Interface changes in an antibody Fv against L-dopachrome isomerase

The target is L-dopachrome isomerase from Methylacidiphilum.

Target sequence: MPYLSIETNVSLTEREQKELVEAASRFIVEKMNKPQAYTMVSWAGVKRILFAGNEEPAAFVELRAINLPLERCGEFSREICSLLEKHCGIKAERVFINFSDVSAKLWGYNRTTFG

Starting Fv, with each chain numbered sequentially: VH: QVQLQQSGADLVRPGASVKLSCTASGFTITGNDMHWVKQRPEQGLEWIGRIVAKLDSVKYAPKFQDKATLTADTSSNTAYLQLSSLTSEDTAVYYCGRPFPEASWGQGTTLTVSS VL: DIVMTQSQKLMSTSVGDRVSITCKASQIIAGFLAWYQQKPGQSPKPLIYLASHRHTGVPDRFTGSGSGTDFTLTINNVQSDDLADYFCLQEDSVPLTFGAGTKLELK

Here is the predicted structure of the unmutated complex.
Amino acid sequence: MPYLSIETNVSLTEREQKELVEAASRFIVEKMNKPQAYTMVSWAGVKRILFAGNEEPAAFVELRAINLPLERCGEFSREICSLLEKHCGIKAERVFINFSDVSAKLWGYNRTTFG
Amino acid sequence: QVQLQQSGADLVRPGASVKLSCTASGFTITGNDMHWVKQRPEQGLEWIGRIVAKLDSVKYAPKFQDKATLTADTSSNTAYLQLSSLTSEDTAVYYCGRPFPEASWGQGTTLTVSS
Amino acid sequence: DIVMTQSQKLMSTSVGDRVSITCKASQIIAGFLAWYQQKPGQSPKPLIYLASHRHTGVPDRFTGSGSGTDFTLTINNVQSDDLADYFCLQEDSVPLTFGAGTKLELK
């Protein structure tokens, strides 16, 4: 039930994309203690991004989850920024992360919802 | 058809180690959350840990951190639970499973530790 | 760790009755709860997943309900074959944690 998507203006090879997606999945599974079976990570591809008036490396990340621990989002922000710096060379100051705590009734799965 | 076949009952001496196996059919263990639980008559069910082989991610309950080792072999589609420094407290039935969303568990392996 | 509490350790019933077994989580787990049935000498049998979805082959007289922290397994028209231990299991996050069980027996 966690969903993490990554938009960036940094180009990655197919192998680099796979490594990034697997690293983000590992972060969710290990730090959020969520089942891998309900975890989705998306590489949303290369976008043109203007941030703070320039097109230097930047990223927009969404992390949506049912029962998102709001008090830990600062920790998650640090982890995601570290992951993007390592895999994409993006400075933390050029990363936006939107955290969303989603009601189980609003999350569809397998012709039903989680609520 | 999803099925998990566990290794047969085992009788071992205190201080020894044992490696219990769990072979999957109908799905690939490397991409799944594979869990192990312990059941003793008076203690109920205890979660030992979980392995997600594709993510190189293993997590243990604190009381099993120094007792259990979870591994997987992708070529044989088999998950393993190794138990070390066996004592009478390790006498139990051990189950492997993929609990999500509709559970599939192995038939259980009875381990007897006897002096 | 999320503590799962089944306050009813033992329930006595009669064939044909309606029985409700409860389970409470120490924190919100949404609908990530499963119910298991276990008879003496047998492996646990999955009954309900995602709080309310019956496993394949489970009779319609077994229903699960609840969300958040409070969950109920209801057995309508109890049969002698339903006499067993019943456990809840939270599946929101690892460590996965089990209730201590509720034993259902005949009066």

All complexes described here are computed models, and the binding outcomes drawn from them are predictions, not measurements.

1. The predicted outcome for heavy-chain Gly31Ile + Leu55Arg + Phe100Tyr with light-chain Phe32Trp, compared with the starting design, is a large loss. Originally, heavy-chain Gly31 makes a backbone hydrogen bond to target Gln36, and heavy-chain Leu55 rests on target Ser25, Val29 and Gln36. Heavy-chain Phe100 covers target Pro35 and Tyr38, while light-chain Phe32 meets target Met1, Ile66 and Phe114. Every replacement is larger, so crowding is plausible, but the candidate cannot be placed reliably and no single change can be blamed.

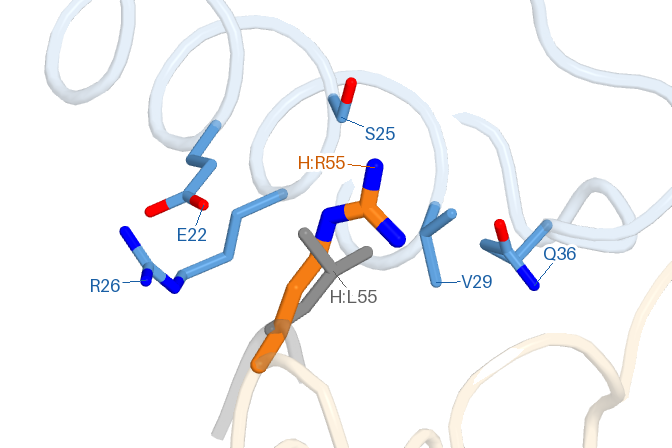
Heavy-chain Leu55Arg is overlaid on the earlier pose, with the old side chain gray, the new one orange, and target Glu22, Ser25, Arg26, Val29 and Gln36 blue. The close-ups each come from a single predicted structure, whose polar contacts are dashed; some don't hold up in repeat predictions, and the text doesn't count them.

2. With heavy-chain Asn32Lys + Ser57Thr and light-chain Gly31Leu + Val94Asp, the modelled grip on the target loosens sharply. Heavy-chain Asn32 and light-chain Gly31 start at the margins of the interface, whereas heavy-chain Ser57 hydrogen-bonds to target Glu30 and light-chain Val94 pairs backbone to backbone with target Asn33. No dependable arrangement emerges for the candidate, so the fate of these contacts is unknown.

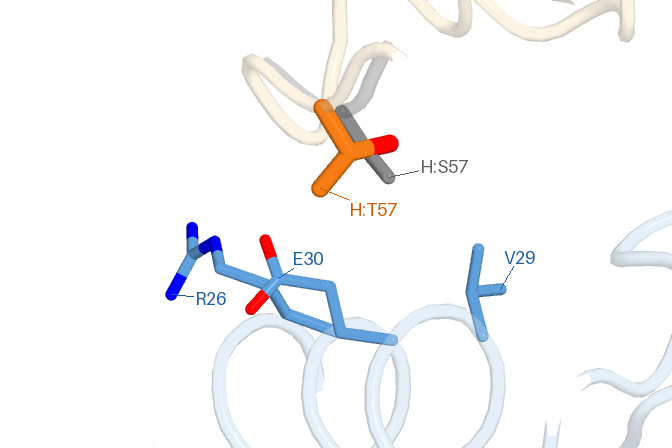
Heavy-chain Ser57Thr is shown beside target Arg26, Val29 and Glu30.

3. Light-chain Glu91Gln + Ser93Asn can be called a predicted setback for binding. In CDR-L3, position 91 only grazes target Pro35 with either residue, while position 93 trades packing on target Asn33 for a hydrogen bond to Lys34. Heavy-chain contacts with target Ser25, Gln36 and Ala37 are also lost, suggesting that the new bond comes at a cost to the wider fit.

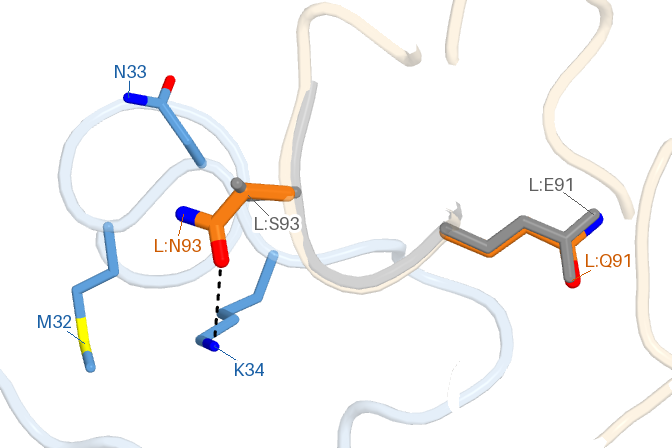
Light-chain Glu91Gln + Ser93Asn appears with target Met32, Asn33 and Lys34.

4. The light-chain Asp92Thr candidate is expected to bind far less strongly. The CDR-L3 aspartate forms a salt bridge with target Lys34 and a hydrogen bond to Asn67. Threonine makes neither, and heavy-chain contacts with target Gln36 and Ser25 also lapse. Because this change stands alone, it suggests that position 92 needs a side chain whose polar atoms can reach these partners.

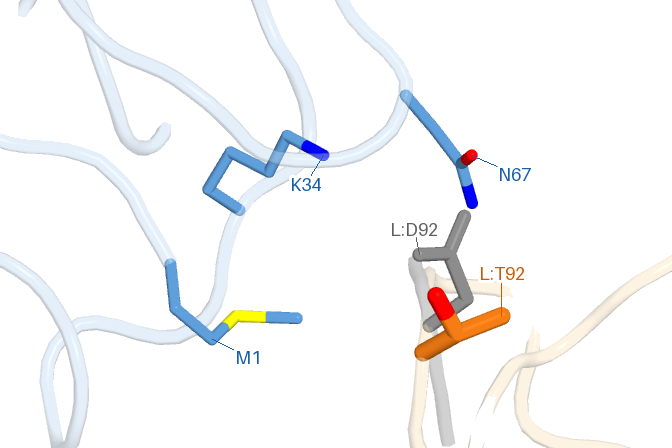
Light-chain Asp92Thr is drawn with target Met1, Lys34 and Asn67.

5. Heavy-chain Pro101Val leaves the Fv an about equally good binder in the prediction. Both residues, in CDR-H3, lie against target Tyr38 and Tyr109. Valine adds a backbone hydrogen bond to Tyr38, but the bond from heavy-chain Gly31 to target Gln36 disappears. These effects may cancel, and the change is not kept.

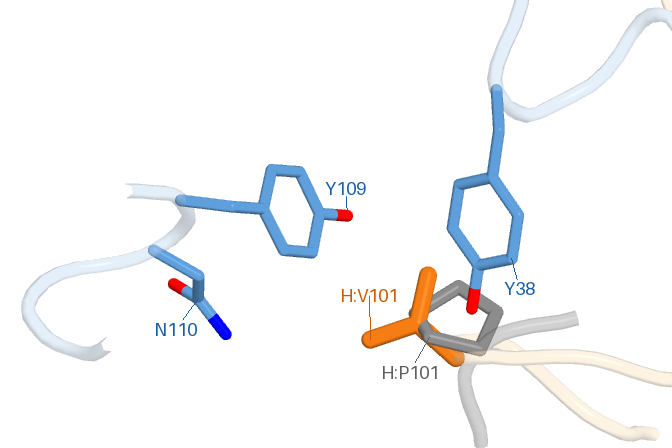
Heavy-chain Pro101Val is shown near target Tyr38, Tyr109 and Asn110.

6. Computed binding after heavy-chain Leu55Ile with light-chain Val94Ala moves steeply downward from the starting design. The CDR-H2 leucine lies along the target helix carrying Ser25 and Val29, and the CDR-L3 valine presses on target Asn33. Isoleucine branches nearer the backbone and alanine offers less surface, so either could spoil the packing, but the modelled complex is too uncertain to tell.

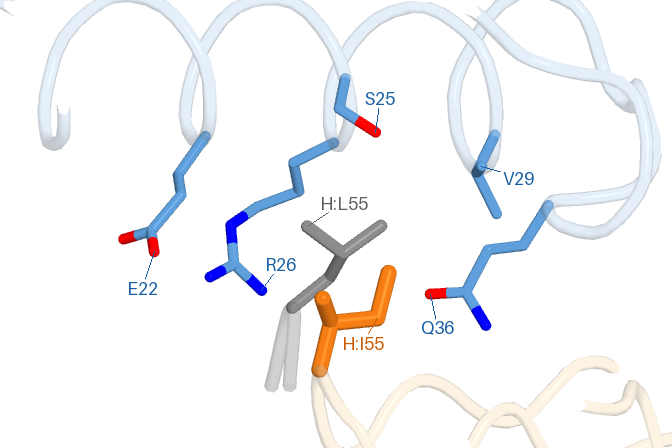
Heavy-chain Leu55Ile appears with target Glu22, Ser25, Arg26, Val29 and Gln36.

7. The predicted outcome for heavy-chain Leu55Met + Phe100Met is essentially no change. Met55 keeps the backbone hydrogen bond to target Arg26 and rests on Ser25, Arg26 and Val29, while heavy-chain Met100 still covers target Pro35 and Tyr38. Flexible hydrophobic side chains appear to be adequate substitutes here, although CDR-H1 hydrogen bonds to target Gln36 and Ala37 are lost. The starting design remains the best design so far.

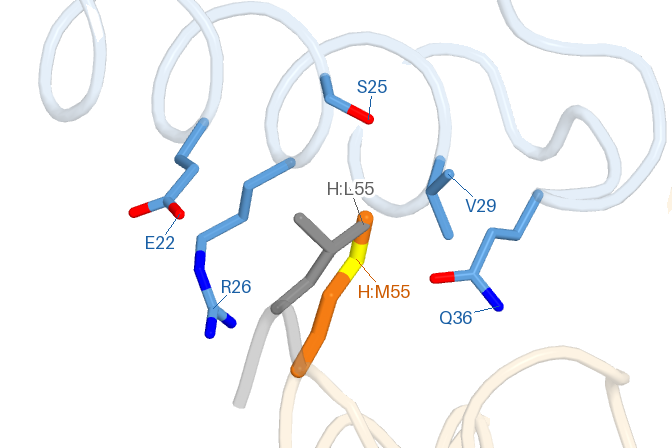
Heavy-chain Leu55Met is drawn beside target Glu22, Ser25, Arg26, Val29 and Gln36.

8. With heavy-chain Asp33Tyr and light-chain His53Tyr, the predicted grip loosens greatly. The CDR-H1 aspartate hydrogen-bonds to the backbone of target Gln36 and Ala37, whereas the CDR-L2 histidine merely brushes target Thr112. Replacing a compact carboxylate with a bulky ring is therefore the likelier cause, though the changes are not separated and no trustworthy structure supports the inference.

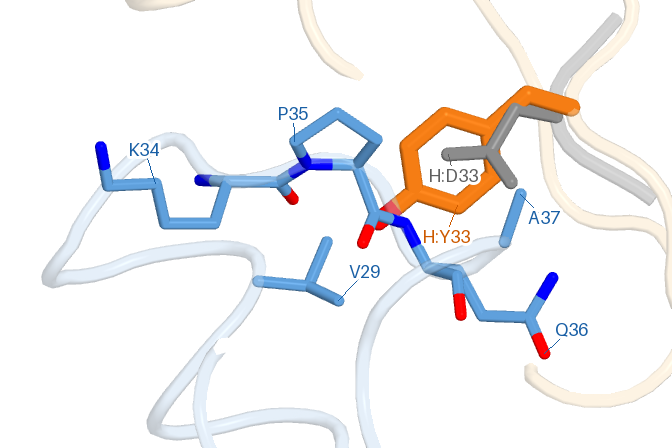
Heavy-chain Asp33Tyr is overlaid on the earlier pose with target Val29, Lys34, Pro35, Gln36 and Ala37.

9. Heavy-chain Asp33Glu + Val52Ile can be called a predicted win for binding. Each side chain grows by one carbon. The glutamate preserves the hydrogen bonds to the backbone of target Gln36 and Ala37, though not the bond to the Gln36 side chain. The isoleucine, in CDR-H2, keeps target Gln36 and also reaches Val29, which heavy-chain Leu55 gives up. Modest growth with conserved chemistry may fill this site better, and the pair is carried forward as the best design so far.

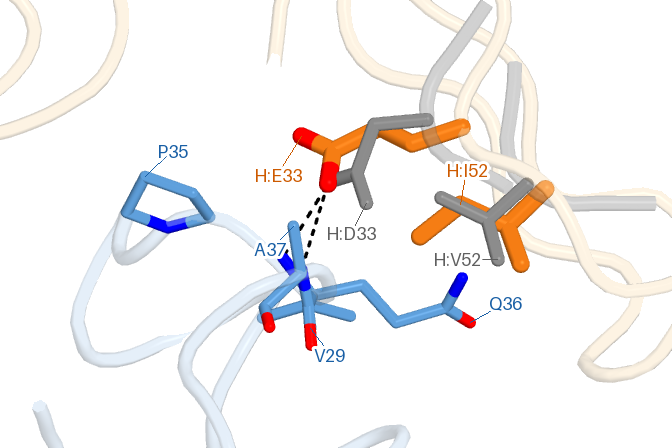
Heavy-chain Asp33Glu + Val52Ile is shown with target Val29, Pro35, Gln36 and Ala37.

10. The candidate bearing heavy-chain Leu55Ile and light-chain Gly31Gln is expected to bind less strongly than the best design so far. The isoleucine retains the backbone hydrogen bond to target Arg26 but loses the packing that leucine now makes with Glu22 and Ser25. The CDR-L1 glutamine gains contact with target Phe114 and Gly115. Poorer fit along the helix may outweigh that addition, and neither change is kept.

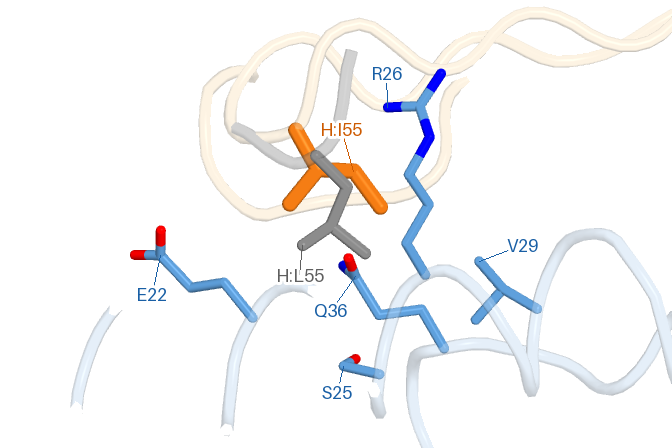
Heavy-chain Leu55Ile is drawn against target Glu22, Ser25, Arg26, Val29 and Gln36.

11. Heavy-chain Pro101Leu leaves the Fv a stronger predicted binder. In this background proline packs only against target Tyr38, whereas leucine spans Tyr38 and Tyr109. Light-chain Phe32 also gains target Tyr38, although light-chain Asp92 loses its hydrogen bond to target Asn67. Valine earlier touched both tyrosines without benefit, so contact alone is not the explanation; leucine's longer hydrophobic side chain may fit the rings better. The change joins the best design so far.

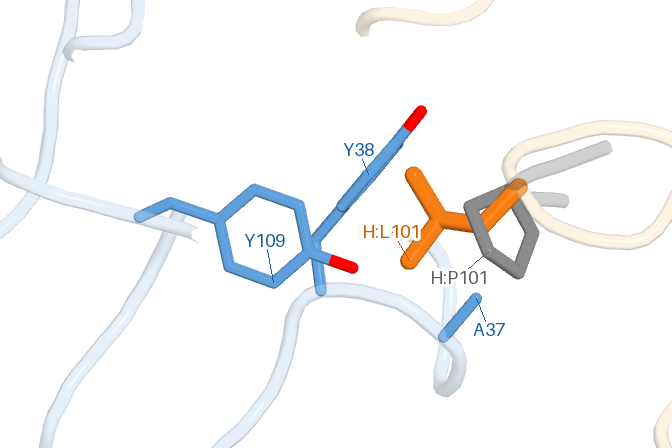
Heavy-chain Pro101Leu appears beside target Ala37, Tyr38 and Tyr109.

12. Modelled binding after heavy-chain Arg50Ser + Phe100Gly falls far below the best design so far. The arginine has only glancing contact with the target, and serine has none that persists. Glycine, however, removes the ring covering target Pro35, Ala37 and Tyr38, and heavy-chain Glu33 loses its hold on Pro35 and Ala37. New light-chain hydrogen bonds to target Tyr38 and Asn67 do not compensate. The missing hydrophobic bulk is the probable cause, though it is not tested alone.

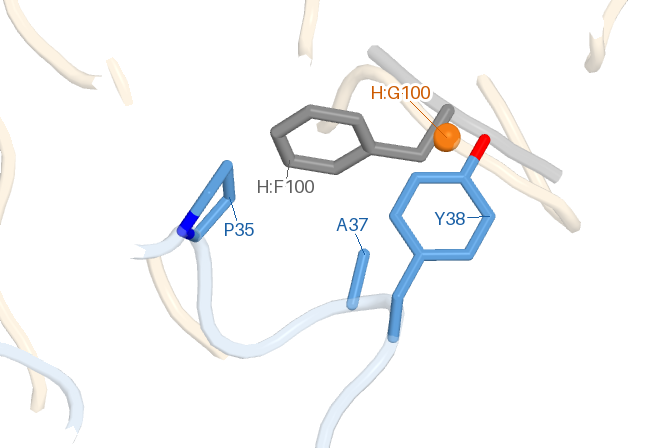
Heavy-chain Phe100Gly is shown with target Pro35, Ala37 and Tyr38.

13. The predicted outcome for heavy-chain Glu33Ser + Ser57Arg, against the best design so far, is a large loss. Serine at position 33 may be too short to reach the backbone of target Gln36 and Ala37. Arginine at position 57 could in principle pair with target Glu30, but may not fit where a small hydroxyl sat. Both explanations are tentative, since the candidate settles into no convincing position on the target.

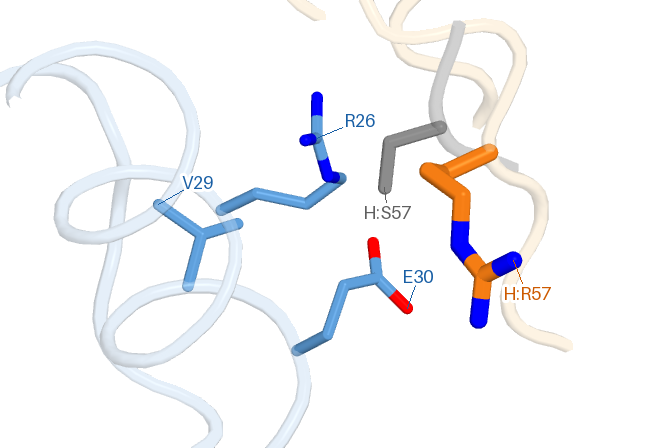
Heavy-chain Ser57Arg is drawn near target Arg26, Val29 and Glu30.

14. With heavy-chain Lys54Arg and light-chain Gly31Ala + Phe32Ile + Asp92His, the modelled grip tightens. The arginine packs against target Glu22, and the alanine pairs with the backbone of target Phe114 and rests on Gly115. The isoleucine keeps target Met1, Tyr38 and Phe114 but releases Ile66. The histidine replaces the salt bridge to target Lys34 with hydrogen bonds to Lys34 and Asn67 and lies against Met1, suggesting that negative charge is dispensable there. Elsewhere, light-chain Tyr49 gains a bond to target Asn110, while heavy-chain Asp56 and Leu101 lose contacts with target Arg26 and Tyr38, respectively. All four changes are carried forward, and none can be credited individually.

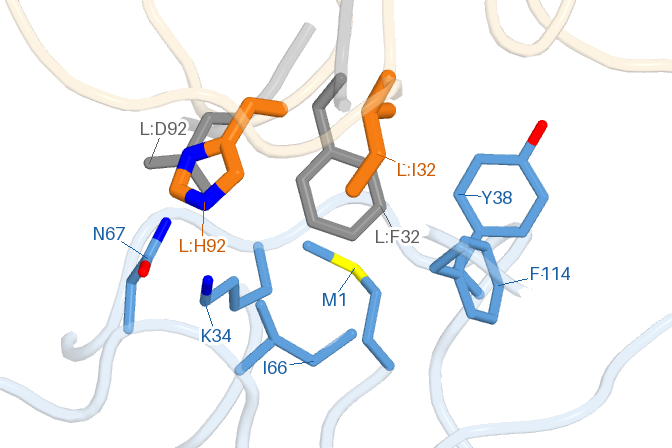
Light-chain Phe32Ile + Asp92His appears with target Met1, Lys34, Tyr38, Ile66, Asn67 and Phe114.

15. Heavy-chain Lys59Pro + Leu101Phe with light-chain Ala30Gly + Ser93Thr can be called a predicted loss against the best design so far. Proline abolishes the lysine's hydrogen bonds to target Asn33 and the Glu30 backbone, and phenylalanine sits on target Ala37 and Tyr38 instead of Tyr109. The threonine scarcely reaches target Asn33, and the glycine remains peripheral. Heavy-chain Ile52 also loses target Val29, and light-chain His92 its bond to target Lys34. Several losses probably contribute, and the candidate is set aside.

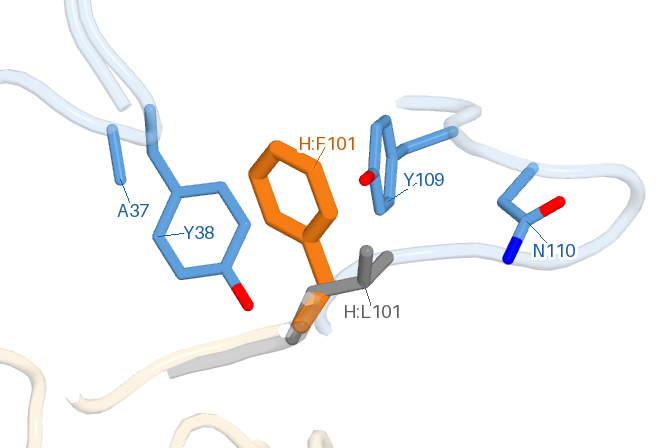
Heavy-chain Leu101Phe is shown beside target Ala37, Tyr38, Tyr109 and Asn110.

The best design overall is candidate 14, which carries heavy-chain Asp33Glu + Val52Ile + Lys54Arg + Pro101Leu and light-chain Gly31Ala + Phe32Ile + Asp92His. It is predicted to bind far better than the starting design, and its interface is modelled with confidence.

Final sequence: VH: QVQLQQSGADLVRPGASVKLSCTASGFTITGNEMHWVKQRPEQGLEWIGRIIARLDSVKYAPKFQDKATLTADTSSNTAYLQLSSLTSEDTAVYYCGRPFLEASWGQGTTLTVSS VL: DIVMTQSQKLMSTSVGDRVSITCKASQIIAAILAWYQQKPGQSPKPLIYLASHRHTGVPDRFTGSGSGTDFTLTINNVQSDDLADYFCLQEHSVPLTFGAGTKLELK

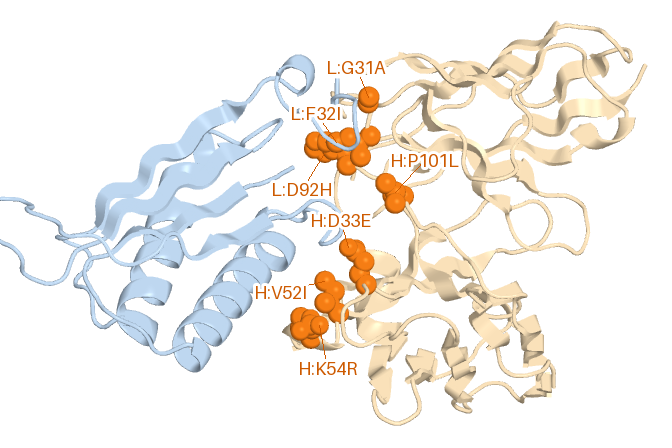
The whole final complex shows the target in pale blue, the binder in pale orange, and side chains that differ from the start as orange spheres.

The predictions favor a binder centred on the target loop from Asn33 to Tyr38. On the heavy chain, this means a carboxylate at position 33 to engage the loop's backbone and a substantial hydrophobic residue at 100 to cover it. Leucine is preferred at heavy-chain 101, beside target Tyr109. Along the neighbouring target helix, the favored heavy chain offers isoleucine at 52, arginine at 54, leucine or perhaps methionine at 55, and hydrogen bonds from Ser57 and Lys59.

On the light chain, the predictions favor a polar residue at 92, histidine or aspartate, that reaches target Lys34. Light-chain Ser93 and Val94 hold target Asn33, while a small residue at light-chain 31 and a hydrophobic one at 32 meet target Phe114. The clearest change to avoid is threonine at light-chain 92. Evidence from combined changes also argues against removing the acid at heavy-chain 33, stripping the side chain from 100, or placing isoleucine at 55 or proline at 59. Throughout, a new contact is a poor sign of improvement when established contacts with the central loop are broadly lost in exchange.